A phenylalanine in a loop near the start of the target chain has several binder side chains gathered around it. It belongs to a dienelactone hydrolase domain-containing protein from Strongyloidea, and our binder is a 76-residue miniprotein. Nobody has measured binding here, so every structure and outcome is a computed prediction.

Here is the target: MVIVFQIGCTGYCFGGLTCLDLARFDVGLQAAVSFHGTLTNYPGNNTSIGASVQAHHGDIDPHTTNQNAAEFLDEMRARQADWHFTSYADAQHAFTVPWAANWGIPGAAYNEKADKRAHRAMEGFLAEKLLN

And here is the starting binder: MKLNRIKLPGGFSFYVRDDIVVLEQPDEPGFRVRSVEASRSRNRLRFKLHFENEPEPREFVLTRGKDGLTVKELPR

Predicted starting complex, target first:
Amino acid sequence: MVIVFQIGCTGYCFGGLTCLDLARFDVGLQAAVSFHGTLTNYPGNNTSIGASVQAHHGDIDPHTTNQNAAEFLDEMRARQADWHFTSYADAQHAFTVPWAANWGIPGAAYNEKADKRAHRAMEGFLAEKLLN
Amino acid sequence: MKLNRIKLPGGFSFYVRDDIVVLEQPDEPGFRVRSVEASRSRNRLRFKLHFENEPEPREFVLTRGKDGLTVKELPR
Repeated sequence: MVIVFQIGCTGYCFGGLTCLDLARFDVGLQAAVSFHGTLTNYPGNNTSIGASVQAHHGDIDPHTTNQNAAEFLDEMRARQADWHFTSYADAQHAFTVPWAANWGIPGAAYNEKADKRAHRAMEGFLAEKLLN
Repeated sequence: MKLNRIKLPGGFSFYVRDDIVVLEQPDEPGFRVRSVEASRSRNRLRFKLHFENEPEPREFVLTRGKDGLTVKELPR
């Protein structure tokens, strides 16, 4: 079946996890982008992923650890995904949300440099995957 | 790339532009997708999302017609 239109997903925090899970369920996305989302897999088989996956991770995010990130990359390799992964130095959880510090949640804070870099990377990624 | 946002109940958003749709999941409330069912044809993509914290699935249909691309959530 030839795909008639191209579809991408972007999401933030739990929205990032949802986009990754749509890719994991192989629903026909061309691209899935996650910003500081949970990276852990669900229990089950690691079926292949047809979508390209781009994850933006805060290096010091205490809610999603660098061990979680290492396991995520192993999962993506096992699923044969076209994966892109960037860890942003000094970025915490919710590093793209300018008002995150107002939440009063430890380990969540805006990082302007990481935010801008991550969104620029997303723009190039989506253009490559959705406009070709 | 310019995208038009279509906002759905429950905080989900779809971005639609001509033949390109970008689905944006809002960052709140936080819930994980438990399972997904999907089907597609030449001009239609339908999928059901079962969220861990919702008893009924949410079903979405993306349709390409002569007036462009539309997205809607089907009633539960």

That phenylalanine is target Phe5. Just beyond it, the binder's third strand pairs with a target strand, while its fourth strand and the preceding loop lie against a target helix. Every mutation is in the binder, and we compare each mutant with the baseline, the best design so far.

We begin with Ile20Gln and Arg32Ser, which give a large predicted loss. Ile20, in the third strand, packs against target Leu130 and Leu131. The loop residue Arg32 makes a salt bridge to target Asp21 and rests on target Leu17 and Tyr42. Both replacements plausibly weaken these contacts, but the mutant cannot be placed reliably.

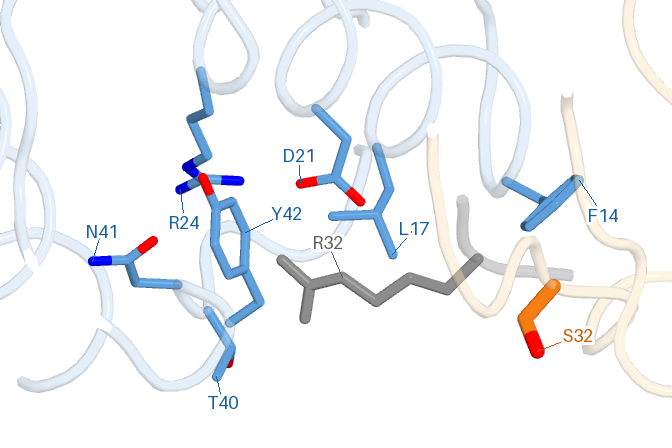
Arg32Ser near target Asp21 and Tyr42, with the old side chain gray, the new one orange and target residues blue. Only one of the repeated predictions is pictured each time, with dashes for its possible hydrogen bonds; a bond that most other predictions lack is treated as absent in the text.

With Val36Trp and Arg64Phe, the modelled interaction gets much weaker. Val36, in the fourth strand, sits against target Leu22, Phe25 and Val27, and Arg64 lies on target Phe5. Tryptophan may be too bulky for valine's place, though no dependable structure confirms it.

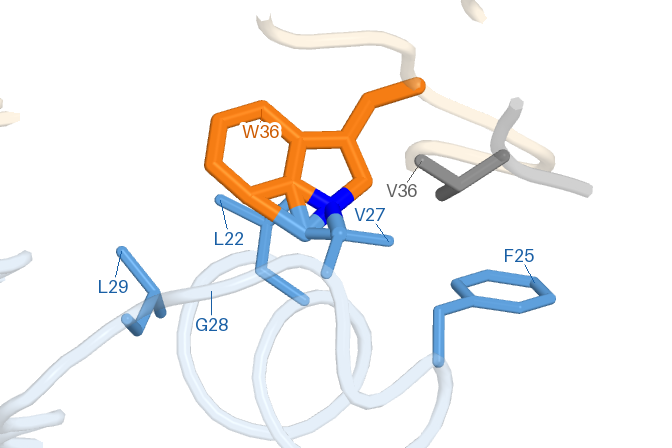
Val36Trp with target Leu22, Phe25 and Val27.

Leu23Ser with Arg42Met is expected to reduce affinity. Leu23 hydrogen-bonds through its backbone to target Gly8 and Thr10 and packs on target Cys9, while Arg42 touches target Val4. The new arrangement is uncertain, but serine offers little greasy surface for covering the cysteine.

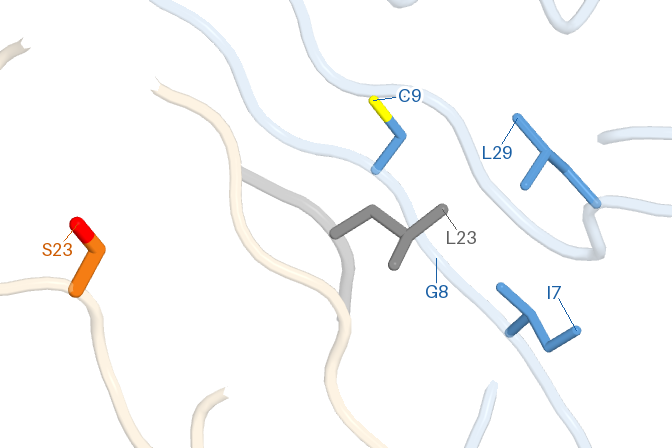
Leu23Ser, laid onto the earlier pose, beside target Gly8 and Cys9.

Glu24Met and Arg40Leu also bring a predicted loss. Glu24 rests on target Tyr12, and Arg40 packs on target Ile3 and hydrogen-bonds to the backbone of target Gly28. Leucine's side chain cannot make such a bond, which may matter, although the model settles on no clear complex.

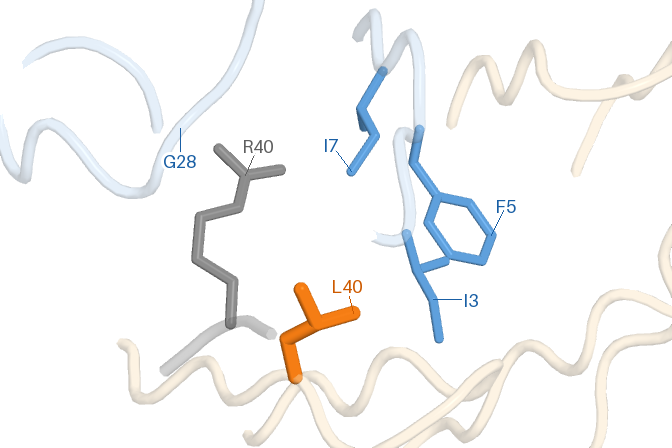
Arg40Leu with target Ile3 and Gly28.

The mutant carrying Pro26Thr and Leu62Lys is expected to be a weaker binder. Pro26 only grazes target Tyr12, whereas Leu62 packs on target Phe5 and Ile7. The mutant's position is unresolved, but a charge seems ill suited to that oily patch.

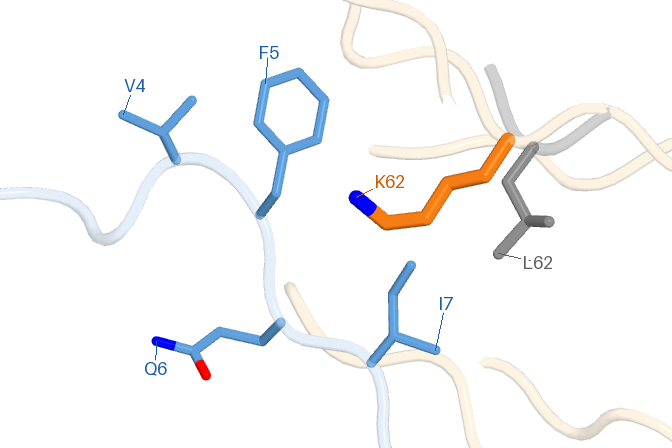
Leu62Lys with target Phe5 and Ile7.

Arg40Lys together with Leu45Pro weakens the modelled interaction. Lysine keeps the charge near target Gly28 but has less reach. Leu45, in the fifth strand, covers target Phe5 and Ile7, and proline could distort that strand. With no trustworthy pose, either could be responsible.

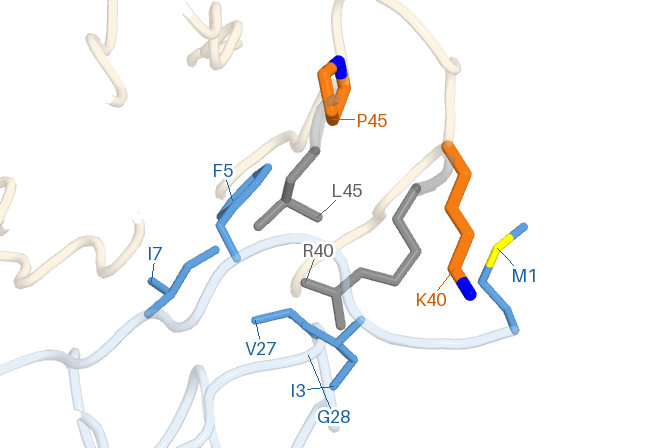
Arg40Lys and Leu45Pro, laid onto the earlier pose, near target Phe5, Ile7 and Gly28.

For Asp27Tyr and Arg32Phe, we see a predicted loss. Asp27, in a loop, just brushes target Tyr12, Val97 and Trp103. Phenylalanine at 32 cannot form the salt bridge to target Asp21, but where either ring ends up is unclear.

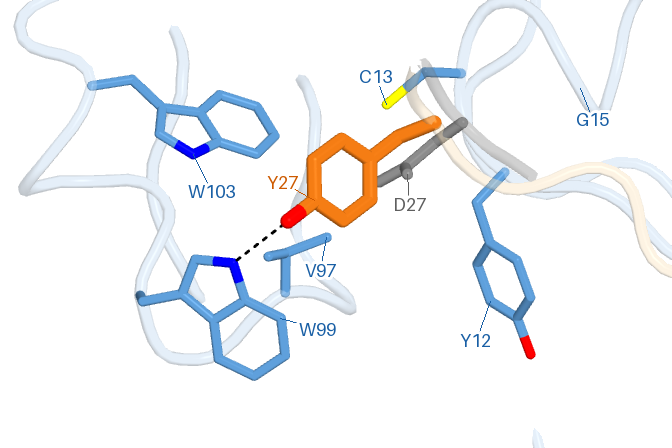
Asp27Tyr with target Tyr12, Val97 and Trp103.

Met1Val plus Arg32His is expected to reduce affinity. Valine shortens the side chain resting on target Leu131, and histidine, shorter than arginine and mostly neutral, may not reach target Asp21. Again the model offers no firm placement.

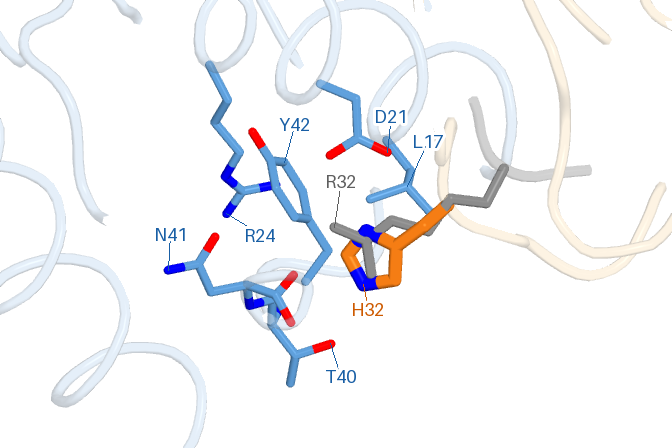
Arg32His with target Asp21, Arg24 and Tyr42.

Arg17Lys and Asp19Glu leave predicted affinity about the same. Position 17 has no lasting target contact with either residue. Position 19 loses its backbone hydrogen bond to target Gln6, while Arg32 gains one to the backbone of target Asn41. This end of the strand pairing seems forgiving.

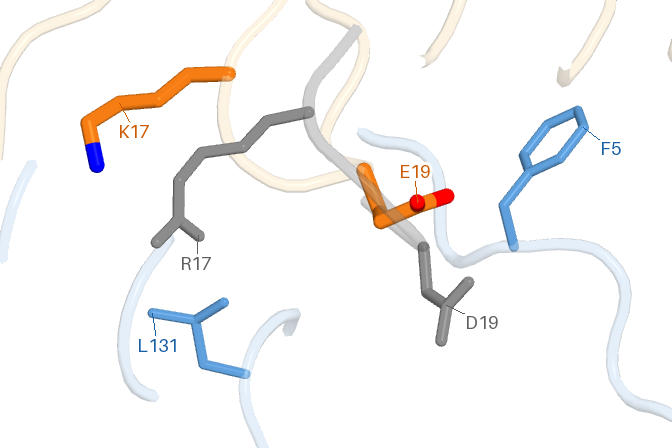
Asp19Glu and Arg17Lys with target Phe5 and Leu131.

With Arg32Gln and Leu45Phe, the modelled interaction is essentially unchanged. Gln32 gives up all of arginine's steady contacts, and Phe45 covers target Phe5 and Ile7 as leucine does. So the salt bridge is dispensable, at least here. Perhaps the ring compensates, or perhaps arginine's nearness to the like-charged target Arg24 offsets its benefit.

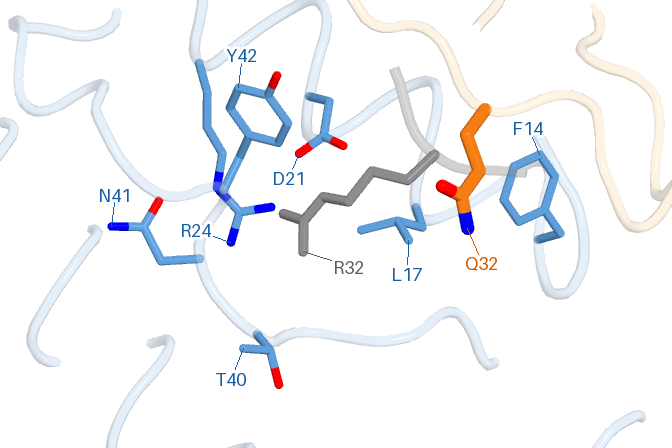
Arg32Gln with target Asp21, Arg24 and Tyr42.

Combining Ile20Gln and Leu23Pro gives a predicted loss. Glutamine brings a polar group to target Leu130 and Leu131, and proline lacks the backbone hydrogen used in pairing along target Gly8 to Thr10. Both explanations are inferences, since the complex is poorly defined.

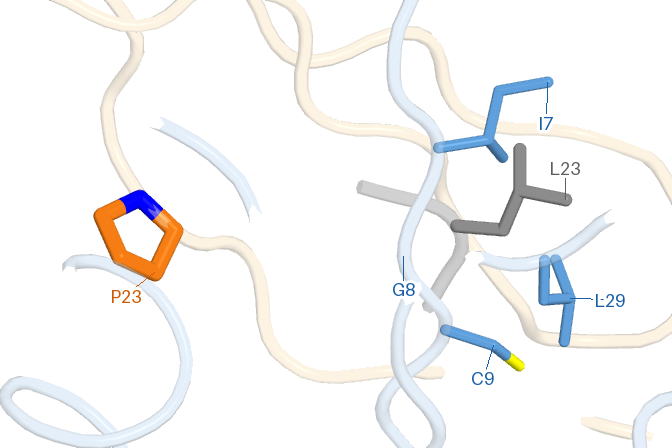
Leu23Pro, laid onto the earlier pose, beside target Gly8 and Cys9.

Leu23His with Arg40His is expected to make a weaker binder. Polar rings replace the leucine on target Cys9 and the arginine reaching target Gly28. No reliable pose emerges, and although every replacement at either position accompanies a predicted loss, none is tested alone.

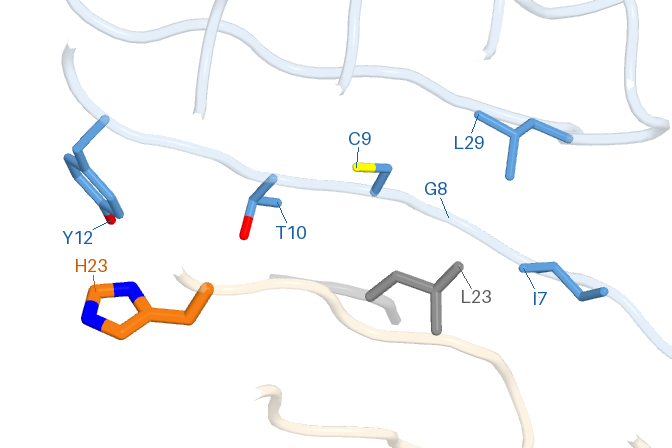
Leu23His, laid onto the earlier pose, beside target Gly8, Cys9 and Thr10.

Under Val22Leu and Arg32Ser, the modelled interaction gets weaker. Val22, in the pairing strand, packs on target Gly8, Thr10 and Leu126. Leucine branches farther from the backbone and favors strands less, but the uncertain pose and the loss of Arg32 cloud that reading.

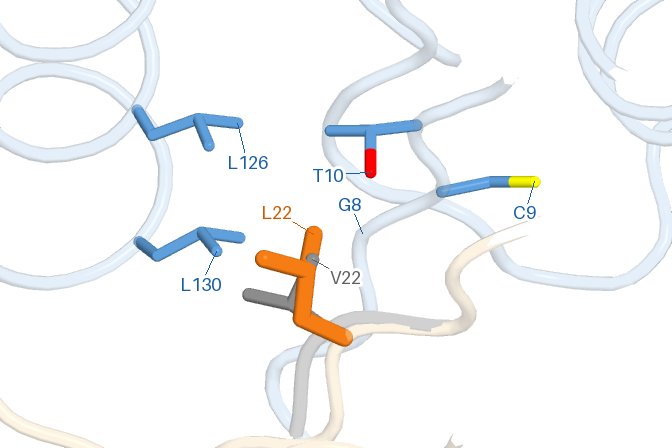
Val22Leu with target Gly8, Thr10 and Leu126.

Val22Ile and Leu49Ile produce a large predicted gain. Ile22 keeps target Gly8 and trades target Thr10 and Leu126 for Leu130. Ile49, in the fifth strand, packs on target Leu22, which leucine only skims. Binder Asp27 gains hydrogen bonds to the backbone of target Tyr12 and Phe14, and binder Phe31 bonds to target Thr18. Isoleucine branches close to the backbone, which suits strands and may seat the binder better. We carry both mutations into the new baseline.

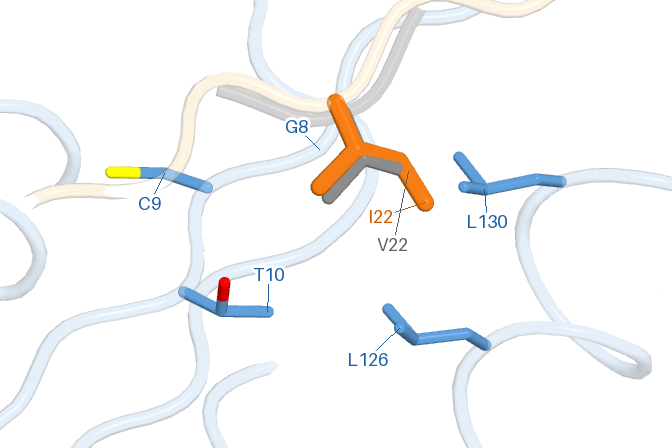
Val22Ile with target Gly8, Leu126 and Leu130.

From there, Val21Ala and Ser35Ala are expected to reduce affinity. Ala21 retains the backbone bonds to target Gln6 and Gly8 but loses target Phe5, and position 35 still only grazes target Phe25. Binder Asp19 and Leu62 pick up Phe5, yet Asp27 loses its backbone bond to target Tyr12. Strand pairing apparently needs side-chain support.

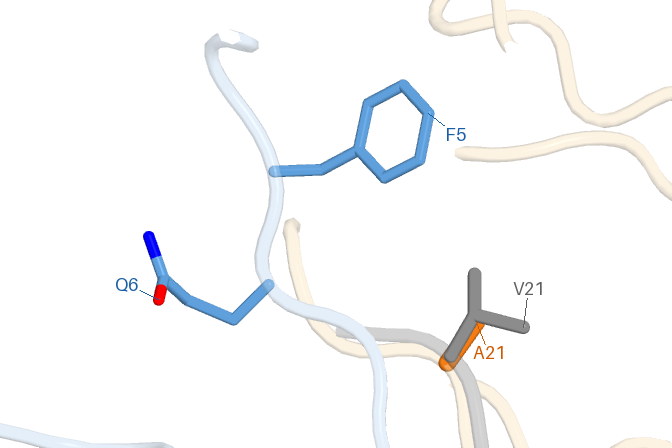
Val21Ala with target Phe5 and Gln6.

Val33Ile with Ser41Leu makes the modelled interaction far weaker. In this baseline, the loop residue Val33 packs on target Thr18, Asp21 and Phe25, with backbone bonds to target Asp21 and Tyr42. Isoleucine touches target Leu22 and loses Asp21, and binder Phe31 loses its bond to target Thr18, suggesting a displaced loop. Leu41 drops serine's faint contact with target Val4 and Phe5.

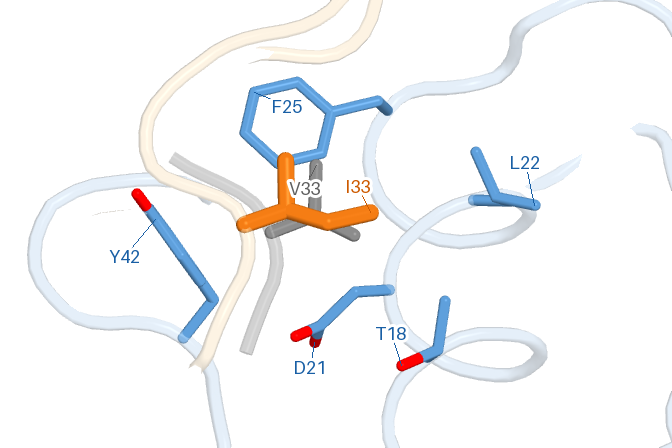
Val33Ile with target Thr18, Asp21, Leu22 and Phe25.

Glu24Asp and Val33Ala give a large predicted loss. Asp24 still rests on target Tyr12, but Ala33 scarcely reaches target Asp21 and Phe25, and its backbone bonds disappear. Binder Asp27 also loses its bond to target Tyr12. Taken with the isoleucine mutant, this suggests a space sized for valine.

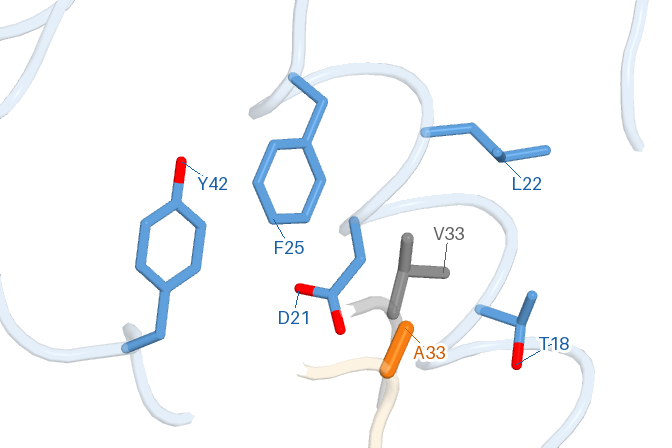
Val33Ala with target Thr18, Asp21 and Phe25.

With Ile22Val and Arg32Asn, we expect a much weaker binder. Position 22 loses the extra carbon it has beside target Leu130, and asparagine cannot form the salt bridge to target Asp21. Ile49 is not enough to rescue this mutant, whose position on the target is uncertain.

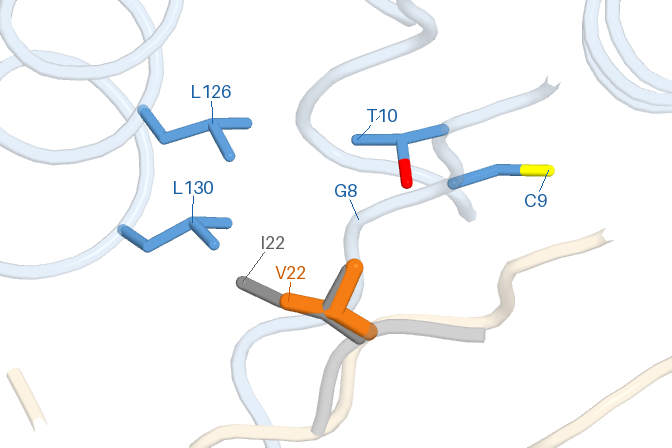
Ile22Val with target Gly8, Leu126 and Leu130.

Gln25Lys and Ala38Val are expected to enhance affinity. Lys25 keeps glutamine's backbone bonds to target Thr10 and Tyr12 and its packing on target Gly15 and Thr18. Val38 rests on target Val27, as alanine does. Binder Asp27 gains packing on target Phe14, while Val36 loses target Val27. Valine may fill its space better, but the contacts do not clearly explain the gain. We keep both mutations.

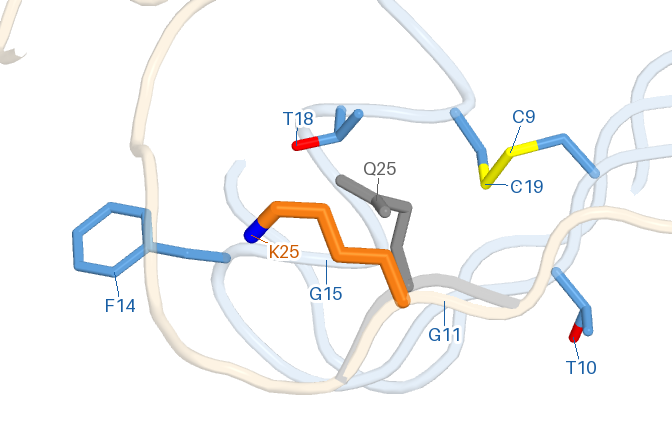
Gln25Lys with target Thr10, Gly15 and Thr18.

That design, carrying Val22Ile, Gln25Lys, Ala38Val and Leu49Ile, is the best overall, with a confidently modelled interface and a large predicted gain over the start.

Its sequence is: MKLNRIKLPGGFSFYVRDDIVILEKPDEPGFRVRSVEVSRSRNRLRFKIHFENEPEPREFVLTRGKDGLTVKELPR

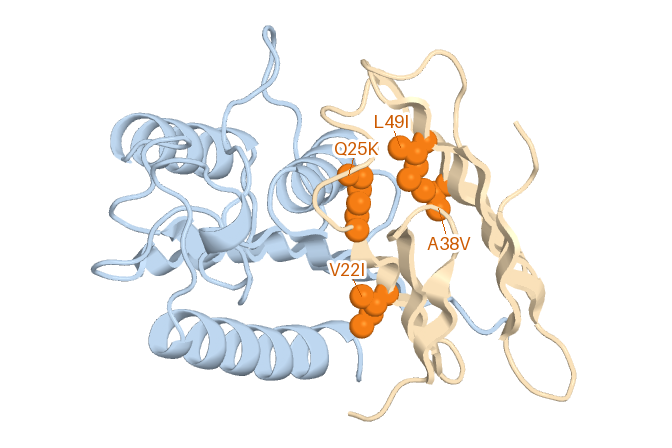
The final complex, with the target pale blue, the binder pale orange and the changed side chains as orange spheres.

So what does this target want? Bearing in mind that mutations always come in pairs, the predictions favor a binder strand that pairs along target Gln6 to Tyr12, backed by hydrophobic side chains: Ile20 and Ile22 toward target Leu130, Val21 on target Phe5, and Leu23 on target Cys9. They favor leucine or phenylalanine at binder position 45 over target Phe5 and Ile7, with Arg40 reaching target Gly28.

Against the target helix and the loop after it, they favor compact branched residues, namely Val33, Val36, Val38 and Ile49. Lys25 suits the end of the paired strand, and Arg32 is reasonable to keep, though not essential. They disfavor proline in the contacting strands, polar or charged groups on the hydrophobic patches, a bulky ring at 36, and either enlarging or trimming Val33.